Editing a nanobody against a nuclear transport factor 2 family protein

The target is a nuclear transport factor 2 family protein from Streptomycetaceae: MKTWTEQPAEADVEDTVRRYFEHLRARRIPEAEQLVDHTYTSVRHVLESLWSGSVEADGIVDGEESPFTAGEWERDFSWLDELALADFSWGHTGSHVYVTITYHERVIEVALSFWIKPTDAGWHLSGPATLW

The starting binder is a nanobody, numbered sequentially along its chain: QVQLQESGGGLVQAGGSLRLSCKASGIDVYYYEMTWYRQAPGKERELVALIAGDGYTETVDSVKGRFTISRDNVQNTVYLEMNNLKPEDTAVYYCNAYRPIRGLDYWGQGTQVTVSS

Computed backbone of the complex, before any changes:
């Protein structure tokens, strides 16, 4: 688990979140799990949420046939390359960072929230929560 | 107009319990990260617990096992169940609703919790 001995600078946290996405894109799941503690969620939940937001951003509406089938995202992670980390915003007290994401230049309706958690072993990222 | 209304605070003996409520109007709590913060006199405001729309929750280690955050989407209300209260839990407790995609950020007025020894 990546850990800081003191509360990390915002730039270091943002870099770590970027590295987290790089690992996800490359299907290096154990490496992604070394950067973020998923105790109360899972990488699968994160990817499913991002997939759902990406499908929605393409303009798929209820009753229309999706160009993406259930499970398609599990076979080919190349759709993650179409995501961009659009903006980082910081919560009250500096304890959370929120990531806004685009797919095909459109903001998806899912943001990620990471907690910069203080522990006896130091500070680490926990989450992410998904926010629609 | 958006309102977050906290309730359930008060004076309680050490070892006692309280349940705080944050009733929202004008927003649907499902779409927000709902967070309880507290601020004791002379101290910085600190995060206590949060719940996100996907059901993700976190609690700070100092209250782990004693405080539980939960959400009722039908009542549009977030709760903080506080058990085994200690004098150091004495603070004003604030409810916050934040939606990053929209940049929306709302606060309640706060509710006082006082734990006597």
């Amino acid at each position: 688990m990546k850990t800081w001995t003191e509360q990390p600078a915002e730039a270091d946290v943002e870099d770590t979140v970027r590295r987290y996405f790089e690992h996800l894109r490359a299907r290096r799941i154990p490496e992604a799990e070394q950067l973020v503690d998923h105790t109360y969620t899972s990488v699968r939940h994160v990817l499913e949420s991002l997939w759902s937001g990406s499908v929605e951003a393409d303009g798929i509406v209820d009753g229309e046939e999706s160009p993406f089938t259930a499970g398609e995202w599990e076979r080919d992670f190349s759709w993650l390359d179409e995501l961009a980390l659009a903006d980082f915003s910081w919560g009250h007290t500096g304890s959370h960072v929120y990531v806004t994401i685009t797919y095909h230049e459109r903001v998806i309706e899912v943001a990620l929230s990471f907690w910069i958690k203080p522990t006896d072993a130091g500070w680490h990222l926990s989450g992410p929560a998904t926010l629609w | 107009q958006v309102q977050l209304q906290e309730s359930g605070g008060g004076l309680v003996q050490a070892g006692g319990s309280l349940r705080l409520s944050c009733k929202a109007s004008g927003i649907d709590v499902y779409y927000y990260e709902m967070t309880w913060y507290r601020q004791a006199p002379g101290k910085e405001r600190e995060l206590v617990a949060l719940i996100a729309g996907d059901g993700y929750t976190e609690t700070v280690d100092s209250v782990k096992g004693r405080f539980t955050i939960s959400r009722d989407n039908v009542q549009n209300t977030v709760y903080l169940e506080m058990n085994n209260l200690k004098p150091e839990d004495t603070a004003v407790y604030y409810c916050n609703a934040y939606r990053p995609i929209r940049g929306l950020d709302y606060w309640g007025q706060g509710t006082q919790v006082t734990v006597s020894s």

All structures and binding outcomes here are computational predictions, and none has been measured.

Round 1 makes the edit Y32W in CDR1 of the starting design, which serves as the first reference. With Y32W, the binder may well bind the target far less avidly. The binder's Tyr32 only grazes target Leu131, and tryptophan finds no steady partner. Elsewhere, binder Tyr31 and Ile101 lose their packing on target Trp132, and binder Arg102 loses its salt bridge to target Glu109. The larger ring probably disturbs the neighboring loops, so even a residue at the margin of the interface can matter. Tyr32 stays.

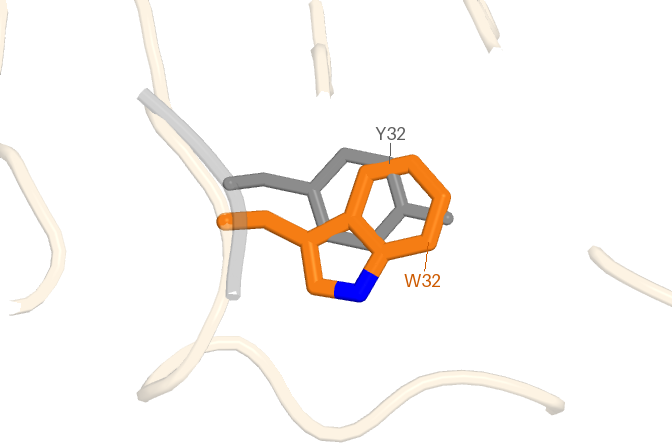
The Y32W edit, with the old side chain in gray and the new one in orange; target residues, blue in these close-ups, are too distant to be drawn here. Only one of the repeated predictions is pictured each time, with dashes for its possible hydrogen bonds; a bond that most other predictions lack is treated as absent in the text.

Round 2 tries L50F in CDR2. With this edit in place, the binder is predicted to outbind the reference. The binder's Leu50 packs against target His96, and phenylalanine keeps that contact while also reaching target Trp115. Binder Asp54 gains packing on target Ala129 as well. A broad, flat ring plausibly covers this aromatic patch of the target's sheet better than a branched aliphatic side chain can. L50F is carried forward in the new reference.

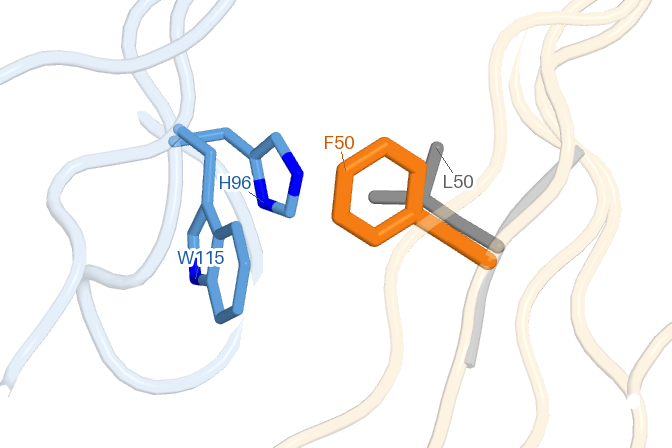
The L50F edit beside target His96 and Trp115.

Round 3 tests D105S in CDR3. The D105S variant loses affinity in the prediction. The binder's Asp105 forms a hydrogen bond with His92 in a target loop, whereas serine makes no lasting contact. Serine can form hydrogen bonds too, but it is shorter and uncharged, and it probably cannot stand in for the carboxylate at this distance. Asp105 is retained.

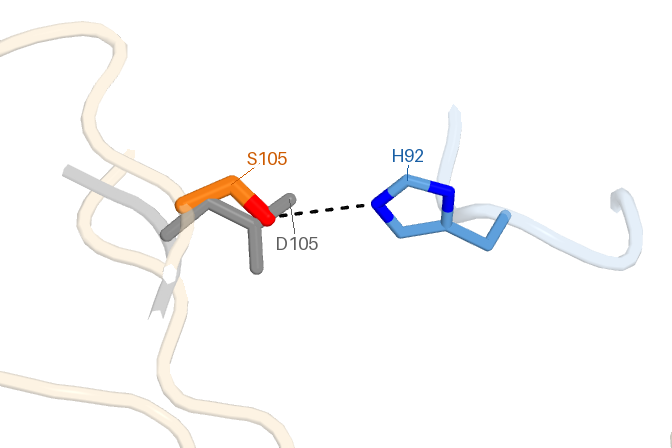
The D105S edit beside target His92.

Round 4 turns to D54E in CDR2. What this edit does to predicted binding, relative to the reference, is essentially nothing. The binder's Asp54 packs against target His45, Ala129 and Thr130, and it hydrogen bonds to both the side chain and the backbone of Thr130. Glutamate, longer by a methylene group, keeps only the bond to the side chain. Holding Thr130 with a small acidic group may be enough, even with a looser fit around it. With no gain to show, the reference keeps Asp54.

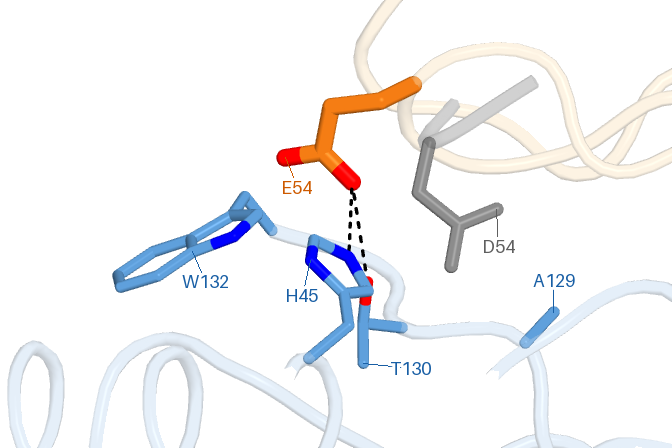
The D54E edit with target His45, Ala129, Thr130 and Trp132.

Round 5 makes the edit I101V in CDR3. Relative to the reference, I101V seems to leave modelled complex formation unaffected. The binder's Ile101 lies against target Glu109, Val110 and Ala111, while the smaller valine rests only on Glu109. Meanwhile, binder Arg99 picks up a salt bridge to that same glutamate. Either the new pairing offsets the lost packing, or the packing contributes little to begin with. The edit is not adopted.

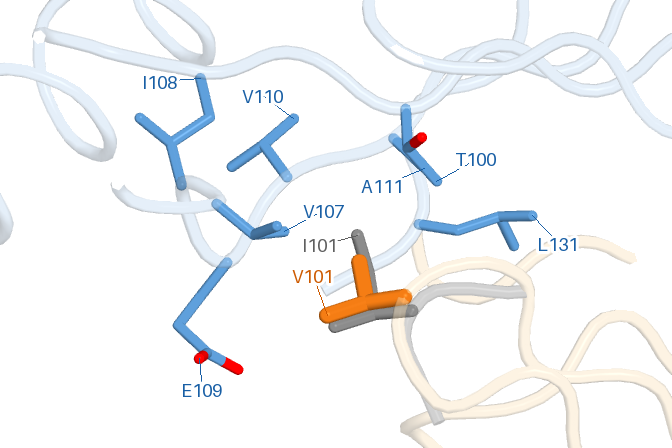
The I101V edit among target residues including Glu109, Val110 and Ala111.

Round 6 tries P100F, also in CDR3. With P100F, the binder is expected to bind the target much less avidly. The binder's Pro100 sits against target Tyr98, Ala111 and Leu131. Phenylalanine keeps Tyr98 and Ala111 but trades Leu131 for Ser89, and the effects spread: binder Tyr31 leaves target Trp132, binder Glu33 loses its hydrogen bond to target Ser113, and binder Leu47 leaves target His96. New CDR2 contacts, including a salt bridge from binder Glu58 to target Lys117, do not make up the difference. Proline is compact and restricts the backbone, so a bulky replacement may both crowd the site and reshape the loop. Pro100 stays.

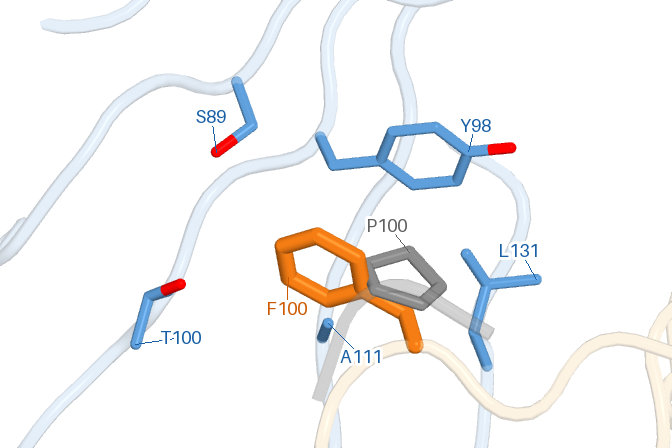
The P100F edit with target Ser89, Tyr98, Thr100, Ala111 and Leu131.

Round 7 tests Y31I in CDR1. With this edit in place, the binder appears in the model to underperform the reference. The binder's Tyr31 packs on target Trp132, which isoleucine hardly reaches. Binder Leu47 also loses target His96 and Trp115, and binder Asp54 loses target Ala129, although salt bridges appear from binder Glu58 to target Lys117 and from binder Arg99 to target Glu109. An aromatic ring likely makes a better partner for the tryptophan, but the more distant losses may share the blame. The reference keeps Tyr31.

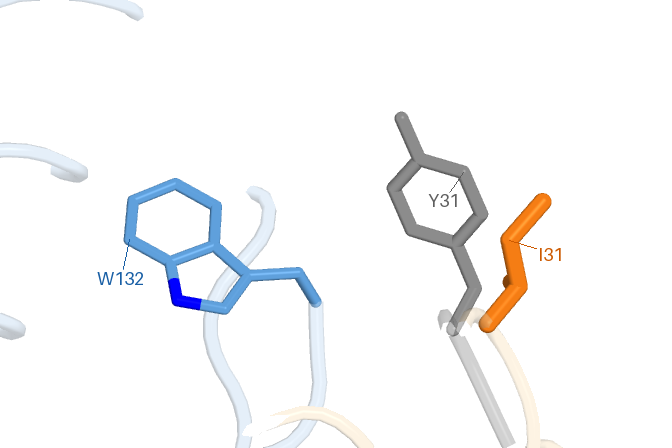
The Y31I edit beside target Trp132.

Round 8 makes the edit T57L in CDR2. The T57L variant gains predicted affinity. Neither threonine nor leucine at this binder position is in steady contact with the target, and the visible change is a salt bridge from the adjacent binder Glu58 to target Lys117. That bridge also appears in the weaker variants of rounds 6 and 7, so the contacts do not really explain the gain. An indirect effect on the shape of CDR2 is possible. T57L joins L50F in the reference.

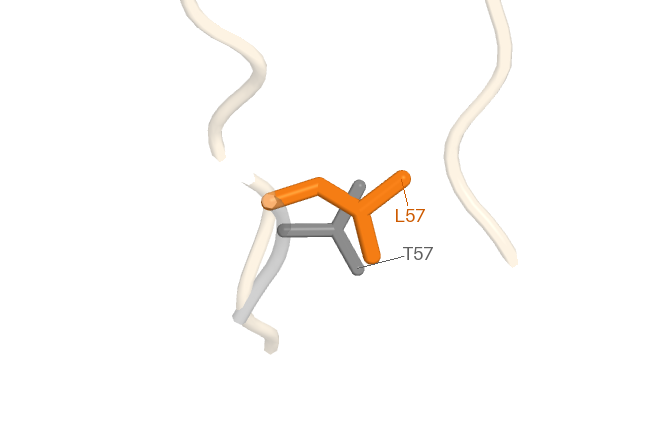
The T57L edit, with no target residue near enough to be drawn.

Round 9 tries E33S in CDR1. Its effect on computed binding, relative to the reference, is essentially nil. The binder's Glu33 hydrogen bonds to target Tyr98 and Ser113 and packs against target Tyr98 and Leu131. Serine gives up the bond to Ser113 but preserves the rest. Binder Ala52 also loses its packing on target Leu131, and the bridge between binder Glu58 and target Lys117 disappears. This suggests that neither the negative charge at position 33 nor that bridge is indispensable. The reference still carries Glu33.

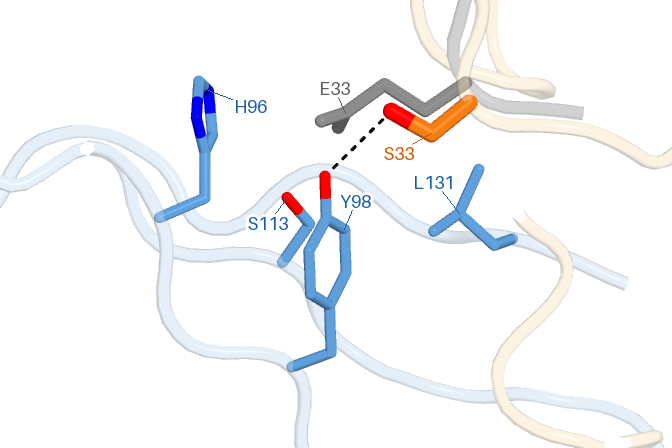
The E33S edit with target His96, Tyr98, Ser113 and Leu131.

Round 10 tests E33K at the same position. Relative to the reference, E33K is predicted to strongly disfavor complex formation. Lysine keeps the contacts with target Tyr98 and Leu131, and it replaces the bond to target Ser113 with a hydrogen bond and packing on target His96. Binder Asp105 gains packing on target His92, but binder Tyr37 loses it, while binder Asp54 and Pro100 lose target Ala129 and Ala111, respectively. Since serine does without Ser113 at no evident cost, that loss is an unlikely cause. More probably, a long, positively charged side chain is hard to accommodate here, however well connected it looks. Glu33 stays.

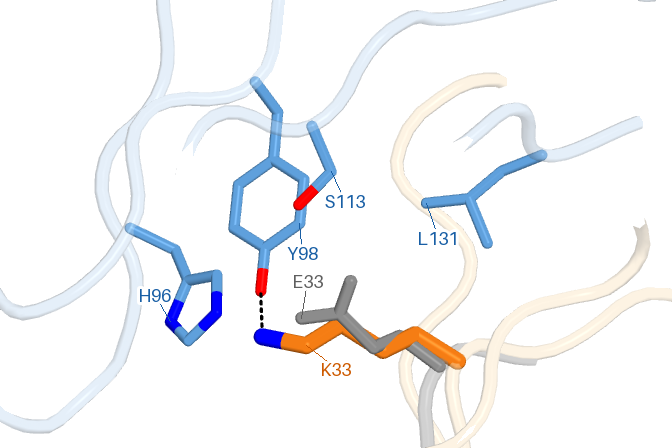
The E33K edit with target His96, Tyr98, Ser113 and Leu131.

Round 11 combines Y31M in CDR1 with I101W in CDR3. With both edits, the binder may well bind the target about as it did before. Methionine at binder position 31 only brushes target Trp132, where tyrosine packs against it. Tryptophan at binder position 101 keeps target Ala111 but exchanges target Glu109, Val110 and Trp132 for target Tyr98 and Leu131. It seems to take over surface from binder Pro100, which loses Ala111 and Leu131. The binder's own Tyr98 gains contacts with target His92 and the backbone of target Trp90, while binder Leu47 loses target Trp115. The edits could be cancelling each other, or both could be neutral. Neither is carried forward.

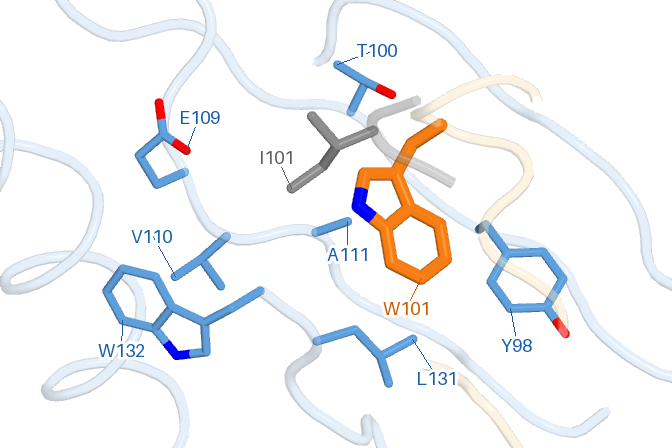
The I101W edit among target residues including Tyr98, Glu109, Ala111, Leu131 and Trp132.

Round 12 pairs G53S in CDR2 with Y98W in CDR3. With these in place, the binder is expected to underperform the reference. The binder's Gly53 makes only glancing contact with target Thr130 and Leu131, whereas serine packs on target Leu131 and Trp132 and hydrogen bonds to the backbone at Thr130 and Trp132. Tryptophan at binder position 98 gives up the tyrosine's hydrogen bond to target Ser89 and spreads across target Ser89, Trp90, Gly91, His96 and Tyr98. Binder Tyr30 and Glu33 gain contacts too, but binder Phe50 loses target His96, binder Asp54 loses target Ala129, and binder Pro100 loses target Ala111. The added bulk may push established contacts out of place, though neither edit can be singled out. Both are dropped.

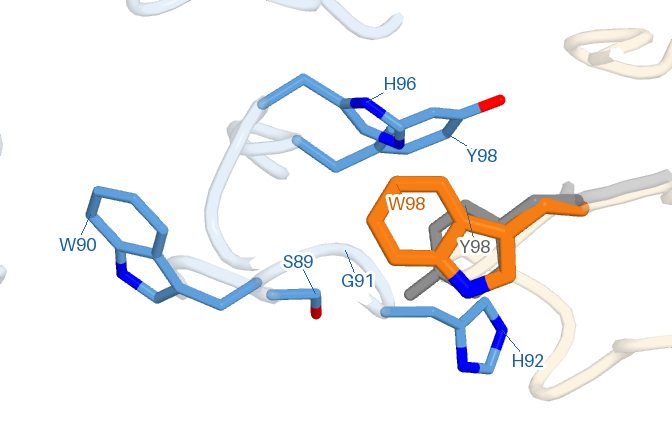
The Y98W edit with target Ser89, Trp90, Gly91, His92, His96 and Tyr98.

Round 13 makes the edits Y98L and I101D, both in CDR3. This variant gains affinity in the prediction. Leucine at binder position 98 gives up the hydrogen bond to target Ser89, keeps the packing on target Tyr98 and adds target His92. Aspartate at binder position 101 abandons the isoleucine's packing on target Glu109, Val110, Ala111 and Trp132, and it touches the target only lightly. Binder Arg99 now packs on target Leu131, binder Pro100 reaches target Ser89, and binder Glu33 shifts its packing from target Leu131 to His96. Binder Tyr37 and Leu47 lose target Thr93 and Trp115, respectively. CDR3 may settle into a better overall fit, but the gain belongs to the pair, since neither edit is tested alone. Both enter the reference.

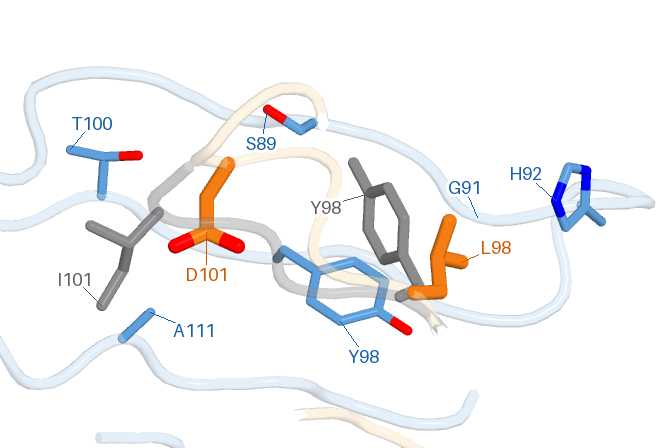
The Y98L and I101D edits, with the old binder laid onto the new pose, near target Ser89, His92, Tyr98, Thr100 and Ala111.

Round 14 tries D54Y in CDR2. What this edit does to predicted binding, relative to the reference, is reduce it. Like the binder's Asp54, tyrosine hydrogen bonds to the side chain and backbone of target Thr130 and packs on target Ala129. Its ring, however, trades packing on Thr130 for target Tyr40 and Thr41, and binder Tyr56 loses its own contact with Thr41. Because the hydrogen bonds survive, the likelier costs are competition with Tyr56 or the loss of the acidic group. Asp54 is retained.

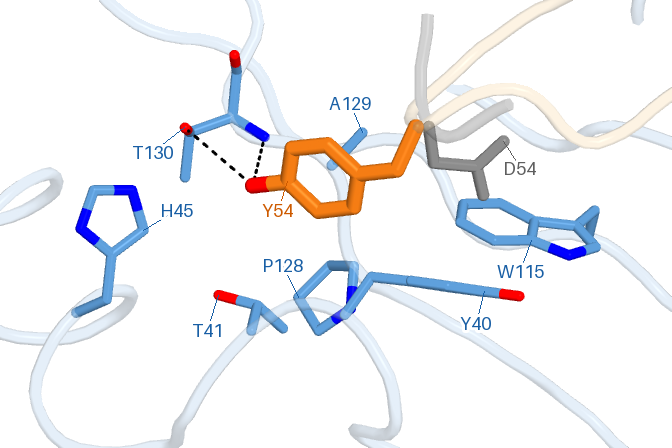
The D54Y edit, with the old binder laid onto the new pose, near target residues including Tyr40, Thr41, Ala129 and Thr130.

Round 15 tests D54A. Relative to the reference, D54A seems to strongly disfavor complex formation in the model. Alanine cannot supply the aspartate's hydrogen bonding to target Thr130 and holds no steady contact with the target, and binder Tyr56 again loses target Thr41. Taken with the glutamate and tyrosine variants, this suggests that position 54 needs to hydrogen bond to Thr130 and does so best with a modestly sized acidic side chain. The reference is unchanged.

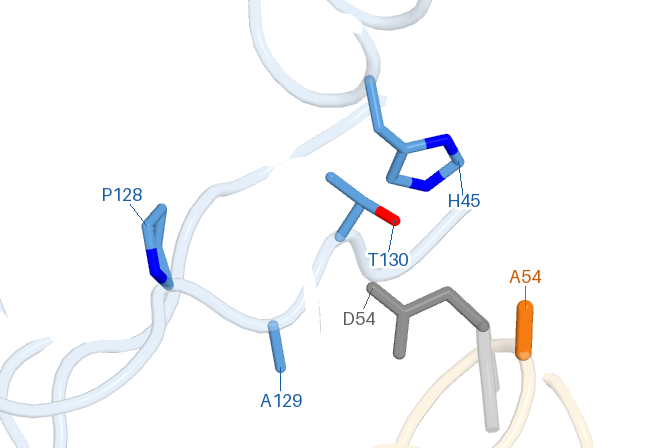
The D54A edit with target His45, Pro128, Ala129 and Thr130.

The best design overall is the reference from round 13, which carries L50F, T57L, Y98L and I101D. It is predicted to bind far better than the starting nanobody, and its interface is modelled with confidence.

Its sequence is: QVQLQESGGGLVQAGGSLRLSCKASGIDVYYYEMTWYRQAPGKERELVAFIAGDGYLETVDSVKGRFTISRDNVQNTVYLEMNNLKPEDTAVYYCNALRPDRGLDYWGQGTQVTVSS

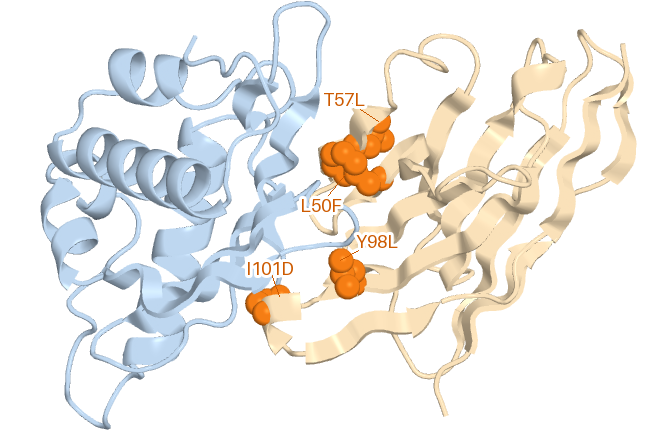
The whole final complex, with the target in pale blue, the binder in pale orange and the side chains that differ from the start as orange spheres.

The predictions favor a binder that covers the target's exposed aromatic residues and anchors itself with well-placed polar groups. In CDR2, they favor phenylalanine at binder position 50 against target His96 and Trp115, and aspartate or glutamate at 54 to hold target Thr130. Leucine at 57 is also favored, for reasons that remain unclear. Binder Tyr56 lies across target Tyr40, Thr41, Gly127 and Ala129 and hydrogen bonds to target Ser126, while binder Glu58 packs on target Tyr40 and Trp115, though neither position is tested by an edit.

In CDR1, the predictions support keeping binder Tyr31 against target Trp132, Tyr32 beside it, and glutamate or serine at 33 to bond with target Tyr98. In CDR3, they favor a compact proline at 100 against target Tyr98, aspartate at 105 to reach target His92, and leucine at 98 together with aspartate at 101. Position 101 appears fairly tolerant, with little need for hydrophobic packing.

The changes that the predictions disfavor are larger rings at binder positions 32, 54 and 100, isoleucine at 31, lysine at 33, the combination of serine at 53 with tryptophan at 98, and trimming away the carboxylate at 54 or 105. Against this target, a new contact seems to be worth having mainly when the residues that already hold the interface can stay in place.